Nanobody recognition of a stress-response A/B barrel domain-containing protein

The target was a stress-response A/B barrel domain-containing protein from Gammaproteobacteria: MIRHILLIKFKASVQSSQITAVKTLFETMPDKIEGVVDVEWGLNDSPEGMNKNFTHAVLMTFADEAARARYLPHPQHEALKEEFVPLLDDIIVFDYPV

The starting nanobody, numbered sequentially along its chain: EVQLVESGGGLVQPGGSLRLSCAASGFTLSKAFTSWVRQAPGKGLEWIGRIGPTGFTHYNPSLESLVTISRDNSKNTLYLQMNSLRAEDTATYYCARNSDFAGKSVEDLDYWGQGTTVTVSS

Here is the predicted structure of the unmutated complex.
Amino acid sequence: MIRHILLIKFKASVQSSQITAVKTLFETMPDKIEGVVDVEWGLNDSPEGMNKNFTHAVLMTFADEAARARYLPHPQHEALKEEFVPLLDDIIVFDYPV
Amino acid sequence: EVQLVESGGGLVQPGGSLRLSCAASGFTLSKAFTSWVRQAPGKGLEWIGRIGPTGFTHYNPSLESLVTISRDNSKNTLYLQMNSLRAEDTATYYCARNSDFAGKSVEDLDYWGQGTTVTVSS
């Protein structure tokens, strides 16, 4: 399996309804793309003062490398990016095998 | 029950403008991808564009300069603004919900309105 982590900083102009829409789009990926095993969405509530203004996280799990390779160019993922990427001030992407 | 009802069609002069409305019920437009489609007399269906949950729009490149899709979430209503209309824009115009939010074709639409007719004639 592969973990795919997004750490998200939204633009100041982004409305909460748009953030909720992005959350829903990510959460539908397991139903839309074969090999997307699970998606978690969370608020950054770390108390340590080290969050660097990243407010949200996505943790996606792929079944294997082939599943990740199908996901990245997948039309459903491209539509998600069209909705999501314009809202970003910054993003960190971190993947690792498990 | 999912329903989509178009309105605002009619006769318009060449070079004129028109805004079509699509009232949705049975689902929330801000949680869906929705599209506009048209069919000119004797022609096939032509996908015009879509609007996504965050408000991002995607258009058929051949129509992008003529149309603007917008949405009023408080009224659960979708709009199609058309400008600089020509005789070739005479068609029945439909709104529809995307079954696959990636879709850019009529095959990706699961619920359709009944349509509203626009006639562009001098």
């Amino acid at each position: 399996m592969i973990r795919h982590i997004l750490l998200i900083k939204f633009k100041a102009s982004v409305q909460s309804s748009q953030i909720t829409a992005v959350k829903t789009l990510f959460e539908t990926m397991p139903d839309k793309i074969e090999g997307v095993v699970d998606v978690e969405w969370g608020l950054n509530d770390s108390p340590e003062g080290m969050n660097k203004n990243f407010t949200h996280a996505v943790l996606m799990t792929f079944a294997d490398e082939a599943a990740r390779a199908r996901y990245l160019p997948h039309p459903q993922h491209e539509a998600l990016k069209e909705e999501f990427v314009p809202l970003l001030d910054d993003i960190i992407v971190f993947d690792y095998p498990v | 029950e999912v329903q989509l009802v178009e309105s605002g069609g009619g006769l318009v002069q060449p070079g004129g403008s028109l805004r079509l409305s699509c009232a949705a019920s049975g689902f929330t437009l801000s949680k869906a991808f929705t599209s506009w489609v048209r069919q000119a007399p004797g022609k096939g269906l032509e996908w015009i564009g879509r609007i996504g949950p965050t408000g991002f729009t995607h258009y058929n490149p051949s129509l992008e300069s003529l149309v603007t899709i917008s949405r009023d979430n408080s009224k659960n209503t979708l709009y199609l603004q058309m400008n600089s209309l020509r005789a070739e824009d005479t068609a029945t115009y439909y709104c529809a919900r995307n079954s696959d939010f990636a879709g850019k074709s009529v095959e990706d639409l699961d619920y359709w309105g009944q349509g509203t007719t626009v006639t562009v004639s001098s």

Every structure and outcome here came from computer prediction, not from experiment.

1. Relative to the starting design, G52R with A102M made the predicted interaction far weaker. Binder G52, in CDR2, had grazed target E83, and A102, in CDR3, had rested on target P75. The mutant could not be placed reliably on the target. Both mutations added bulk, so crowding was plausible, but neither could be blamed alone.

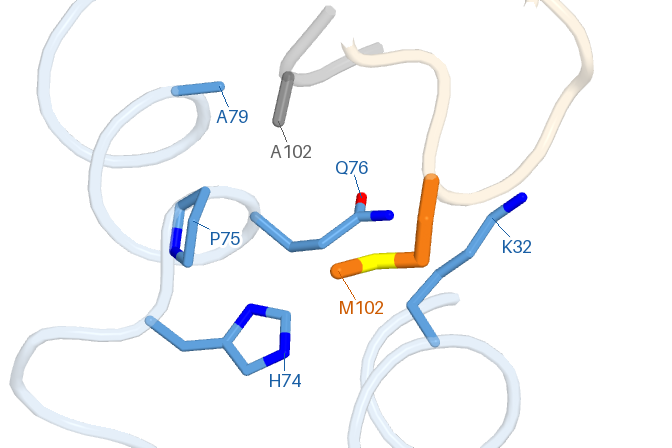
A102M overlaid on the starting pose near target P75, Q76 and A79, with the old side chain gray, the new one orange and target residues blue. The close-ups each come from a single predicted structure, whose polar contacts are dashed; some don't hold up in repeat predictions, and the text doesn't count them.

2. The F56R mutant was predicted to perform far worse than the current lead, still the starting design. The binder's phenylalanine had lain against target E82 and E83, whereas arginine yielded no dependable binding arrangement. Although a positive charge might seem suited to two glutamates, the position apparently depended on nonpolar packing.

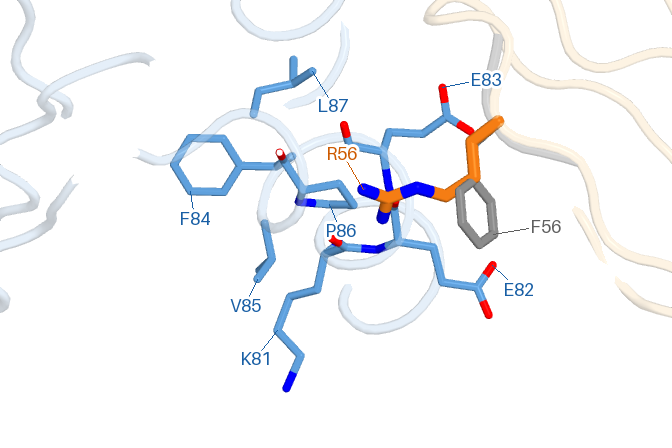
F56R overlaid on the starting pose, beside target E82, E83 and P86.

3. Together, T54S and G55P pushed predicted binding sharply downward. Binder T54 had hydrogen-bonded to target Q18 and E83 and packed against both and L87, while binder G55 only brushed target E83. No convincing complex formed. Serine kept the hydroxyl but lacked a methyl group, and proline restricted the backbone, so either could have disturbed this closely fitted loop.

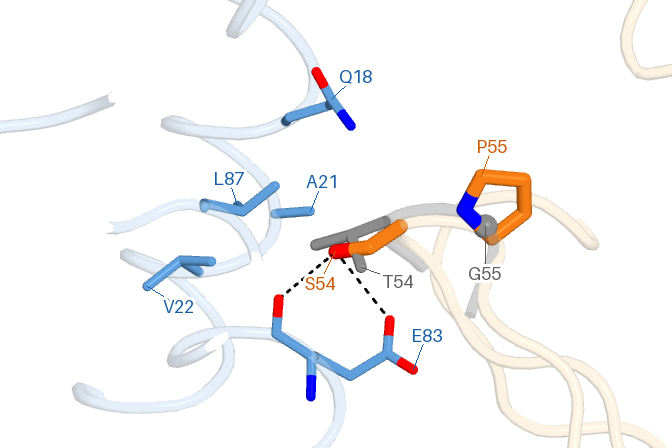
T54S and G55P with target Q18, E83 and L87.

4. For the binder carrying P53K, the modelled association was strongly disfavored relative to the current lead. Proline had packed against target E83; with lysine, the binding geometry was uncertain. A flexible, charged chain may have been ill suited to a site bordered by the nonpolar target residues A21 and L25.

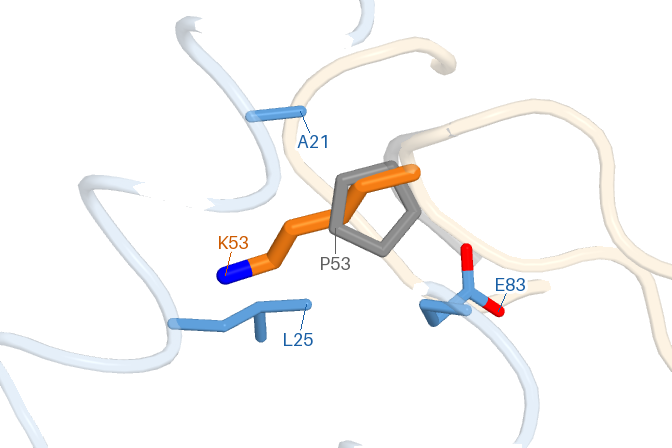
P53K with target A21, L25 and E83.

5. Relative to the current lead, F56R, H58N and N98S made the computed interaction far weaker. Binder F56 had packed against target E82 and E83, binder H58 had hydrogen-bonded to that same E82, and binder N98 had lacked a consistent partner. The mutant had no reliable placement. F56R alone had done the same, so little could be learned about its companions.

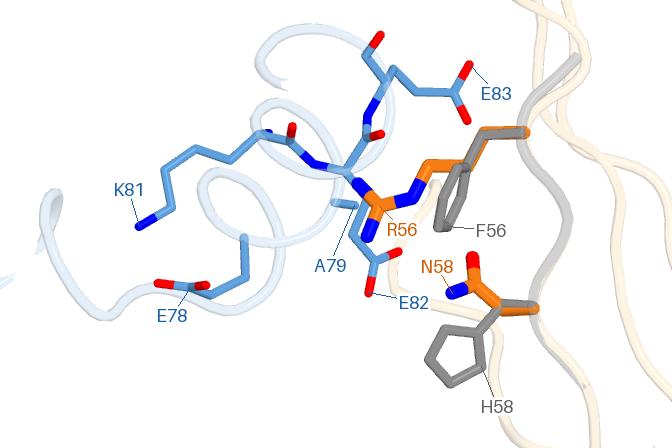
F56R and H58N overlaid on the starting pose, near target E82 and E83.

6. The F56I mutant performed better in the prediction and became the current lead. Isoleucine kept the packing against target E83 and exchanged contact with target E82 for P86. A compact, branched hydrocarbon probably fitted well against the nonpolar proline ring.

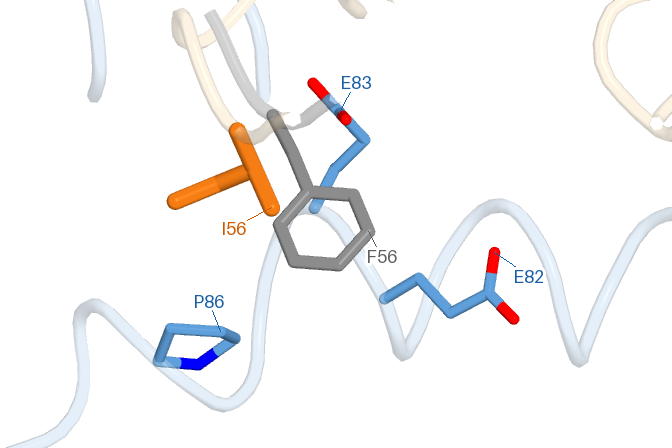
F56I with target E82, E83 and P86.

7. G52R with A102V drove expected binding far below that of the new lead. The light touch of binder G52 on target E83 and the packing of binder A102 on target P75 gave way to an unresolved complex. Both mutants containing G52R had now fared badly, suggesting little room there, although each had also enlarged residue 102.

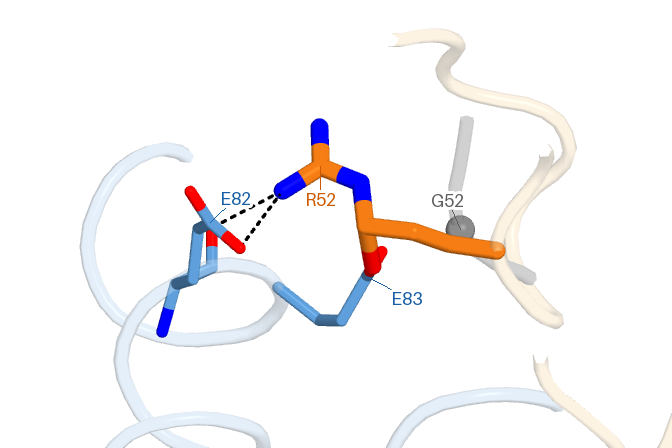
G52R with target E82 and E83.

8. With I56R, H58N and S105G, the predicted association was heavily disfavored relative to the current lead. Binder I56 had packed against target E83 and P86, and binder H58 against target E82, while binder S105 had made no lasting contact. The mutant found no trustworthy orientation. Arginine at 56 was again the likeliest cause, though it was not isolated here.

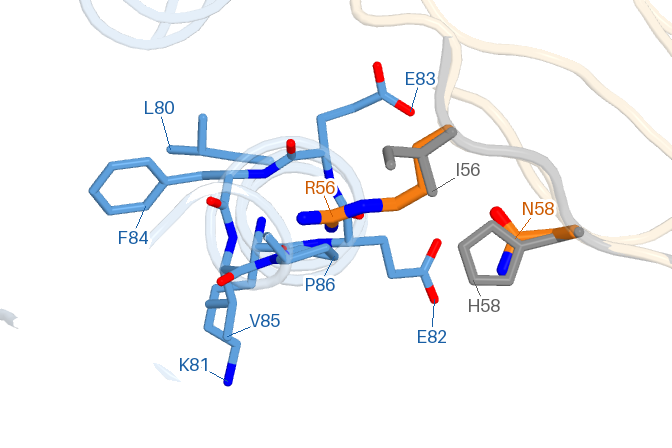
I56R and H58N overlaid on the earlier pose, near target E82, E83 and P86.

9. Relative to the current lead, K31M made the modelled interaction stronger, and it was carried forward. The CDR1 lysine had held no regular contact, whereas methionine packed against target T24. An uncharged chain of similar reach could presumably settle on the threonine's methyl group without the cost of drawing a charge out of water.

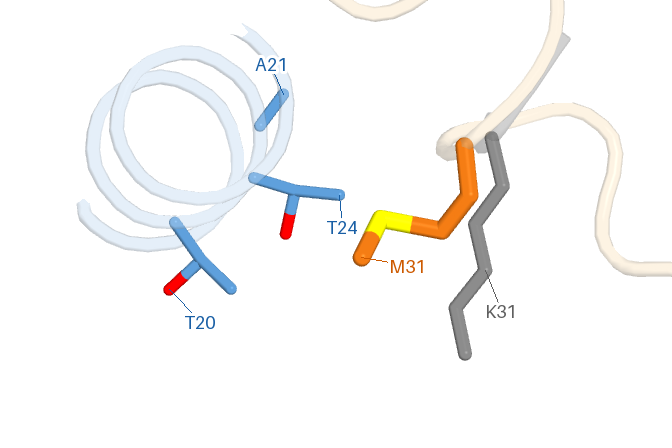
K31M with target T20, A21 and T24.

10. The mutant combining T34M, H58F and A102G was predicted to outperform the current lead, and all three mutations were kept. Binder F58 retained packing against target E82 without histidine's hydrogen bond. Binder G102 gave up target P75 and only skimmed A79, while residue 34 had no steady contact in either form. Elsewhere, binder M31 gained target A21, and binder F33 shifted from target L25 to A79. The loops may have reseated, but no single mutation could be credited.

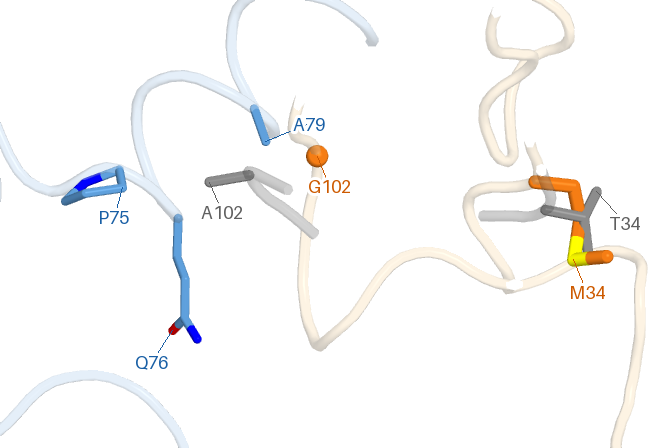
A102G and T34M, shown with target P75, Q76 and A79.

11. I56R with K104Y sent computed binding steeply downward from the current lead. Binder I56 had rested on target E83 and P86, and binder K104 had formed a salt bridge with target E82. No credible complex emerged. Losing that charge pair may have added to the harm, but arginine at 56 had been damaging enough alone.

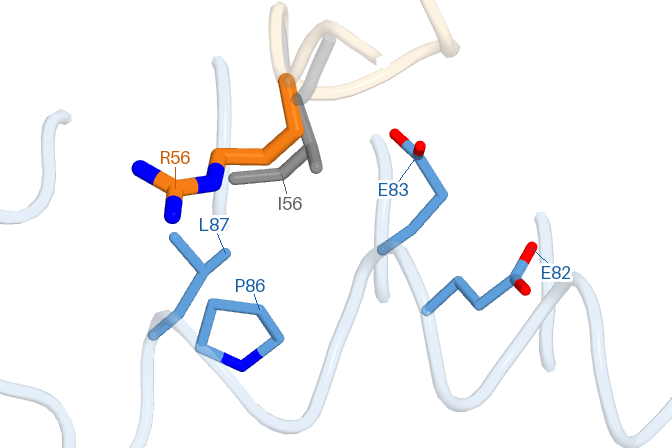
I56R overlaid on the earlier pose, near target E83, P86 and L87.

12. For the binder carrying I56M and F101Q, the predicted association was on par with the current lead, which stayed in place. Methionine preserved the packing against target E83 and P86, consistent with a preference for nonpolar side chains. Binder residue 101 traded packing on target Q76 for P75, and binder T54 gained packing on target Q18. Both mutations seemed tolerated, though opposing effects could have cancelled.

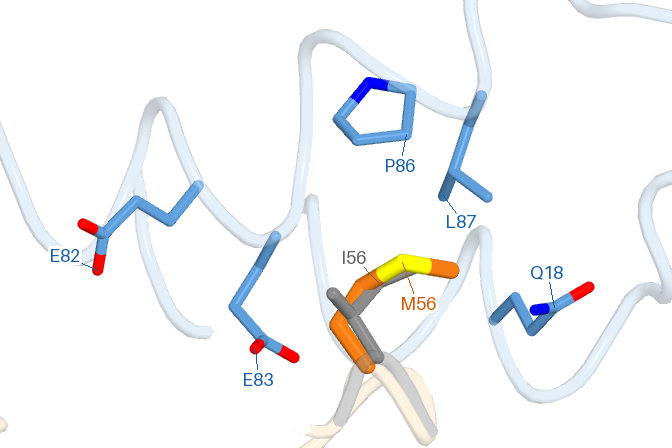
I56M with target E83, P86 and L87.

13. Relative to the current lead, F101Y made the modelled interaction neither stronger nor weaker, and it was not adopted. Like glutamine, tyrosine packed against target P75 in place of Q76. The added hydroxyl was apparently accommodated without net benefit.

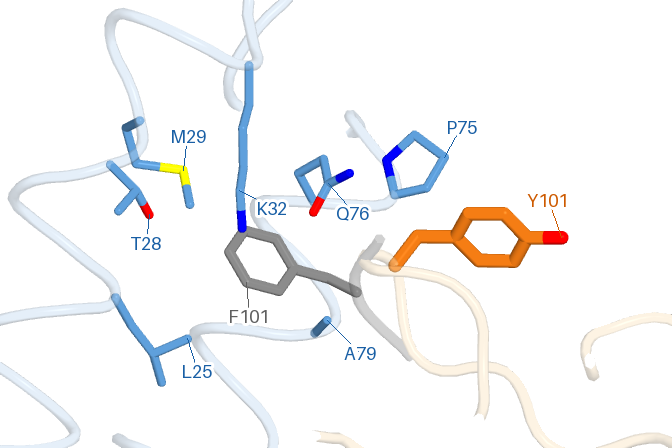
F101Y with target M29, K32, P75 and Q76.

14. The mutant with P53L and S99A performed better in the prediction than the current lead and replaced it. Binder P53 had packed against target L25 and E83; leucine packed against target T24 and L25 and made a backbone hydrogen bond to E83. Unlike proline, leucine has an amide hydrogen to donate. Binder F33, T54 and D100 gained packing on target L25, A21 and Q76, respectively, while binder M31, F33 and F101 lost it on target A21, A79 and Q76. Residue 99 had no stable contact before or after, making P53L the likelier, though unproven, contributor.

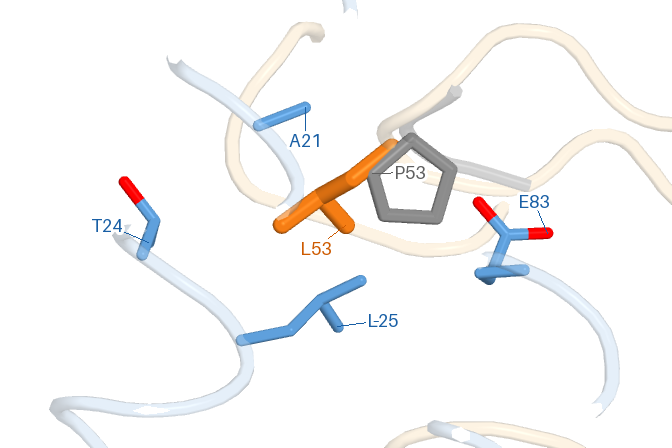
P53L with target T24, L25 and E83.

15. T54H with F101H pushed predicted binding far below the current lead, leaving the complex poorly defined. Binder T54 had hydrogen-bonded to target Q18 and E83 while nestling against A21, E83 and L87. Binder F101 had covered target L25, T28, M29 and K32, with a backbone hydrogen bond to Q76. Because position 101 had accepted other polar residues, suspicion fell mainly on fitting a histidine ring into threonine's site.

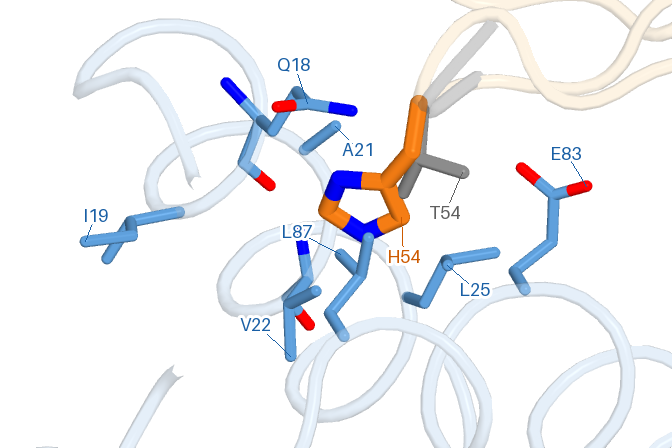
T54H overlaid on the earlier pose, among target Q18, A21, E83 and L87.

16. With T54N and F58N, the computed association was strongly disfavored relative to the current lead. Binder T54 had anchored hydrogen bonds to target Q18 and E83, and binder F58 had leaned on target E82; the mutant's contacts could not be assigned. Asparagine probably reproduced neither threonine's branched shape nor the ring's broad face, but the two effects were not separated.

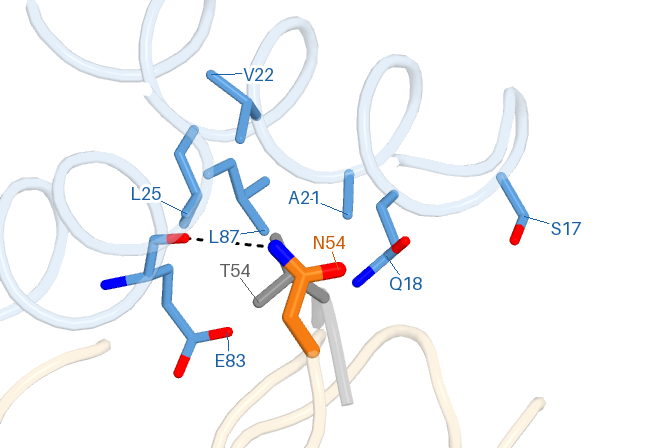
T54N with target Q18, A21, E83 and L87.

17. Relative to the current lead, F33V made the predicted interaction weaker. Phenylalanine had spanned target L25 and E83, whereas valine scarcely reached E83. Binder T54 also lost its hydrogen bond to the target E83 backbone, binder D100 its hydrogen bond to target Q76, and binder K104 its salt bridge with target E82. The large ring apparently helped to seat the other loops.

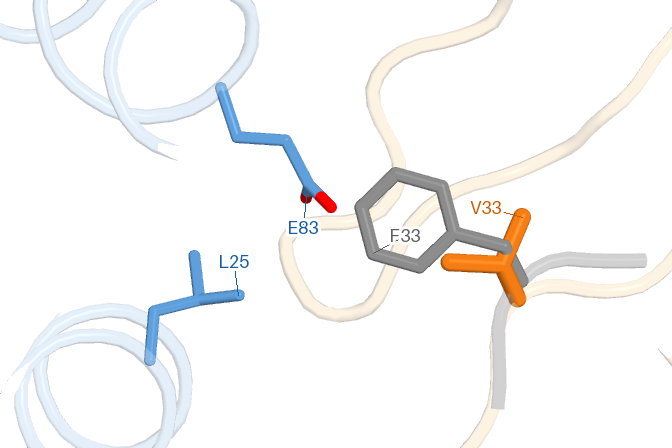
F33V with target L25 and E83.

18. The R50L mutant was predicted to perform worse than the current lead and was not kept. Arginine had formed a salt bridge with target E82, but leucine found no steady partner, and binder T54 lost its hydrogen bond to the target E83 backbone. This position seemed to need arginine's charge, its reach, or both.

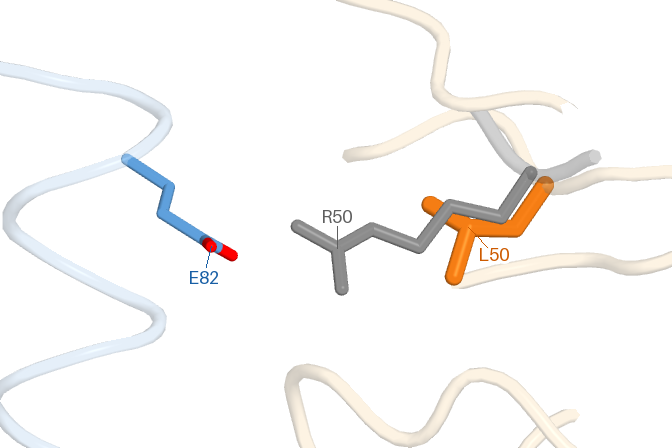
R50L with target E82.

The best design was mutant 14, carrying K31M, T34M, P53L, F56I, H58F, S99A and A102G. Its interface was modelled with confidence, and its predicted binding was far better than that of the starting design.

Its sequence was: EVQLVESGGGLVQPGGSLRLSCAASGFTLSMAFMSWVRQAPGKGLEWIGRIGLTGITFYNPSLESLVTISRDNSKNTLYLQMNSLRAEDTATYYCARNADFGGKSVEDLDYWGQGTTVTVSS

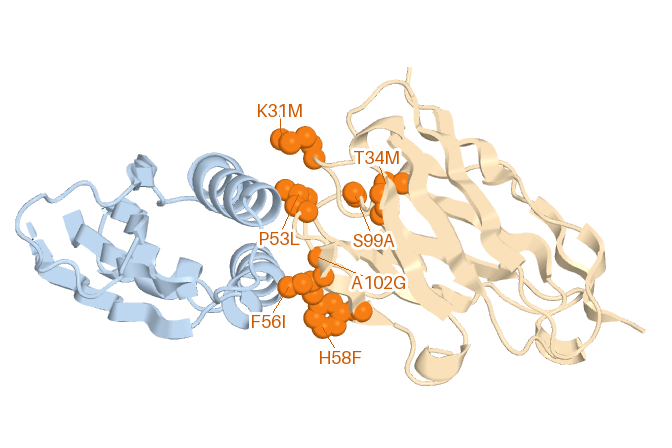
The final complex, with the target pale blue, the binder pale orange and side chains that differ from the start as orange spheres.

The predictions favored a binder that combined polar anchors on target E82 and E83 with nonpolar packing on the surrounding helices. On the binder, threonine at 54 supplied the central hydrogen bonds, R50 and K104 paired with target E82, and D100 engaged target K32 and Q76. Packing was best served by methionine at 31, a large ring at 33, leucine at 53 and isoleucine, or possibly methionine, at 56. Phenylalanine suited 58 and 101, although 101 also tolerated tyrosine and, alongside I56M, glutamine.

The predictions disfavored arginine at 56 and lysine at 53 despite the nearby target glutamates, as well as shrinking binder F33 to valine or replacing binder R50 with leucine. On the less direct evidence of combined mutations, they also argued for leaving binder G52, T54 and G55 unchanged.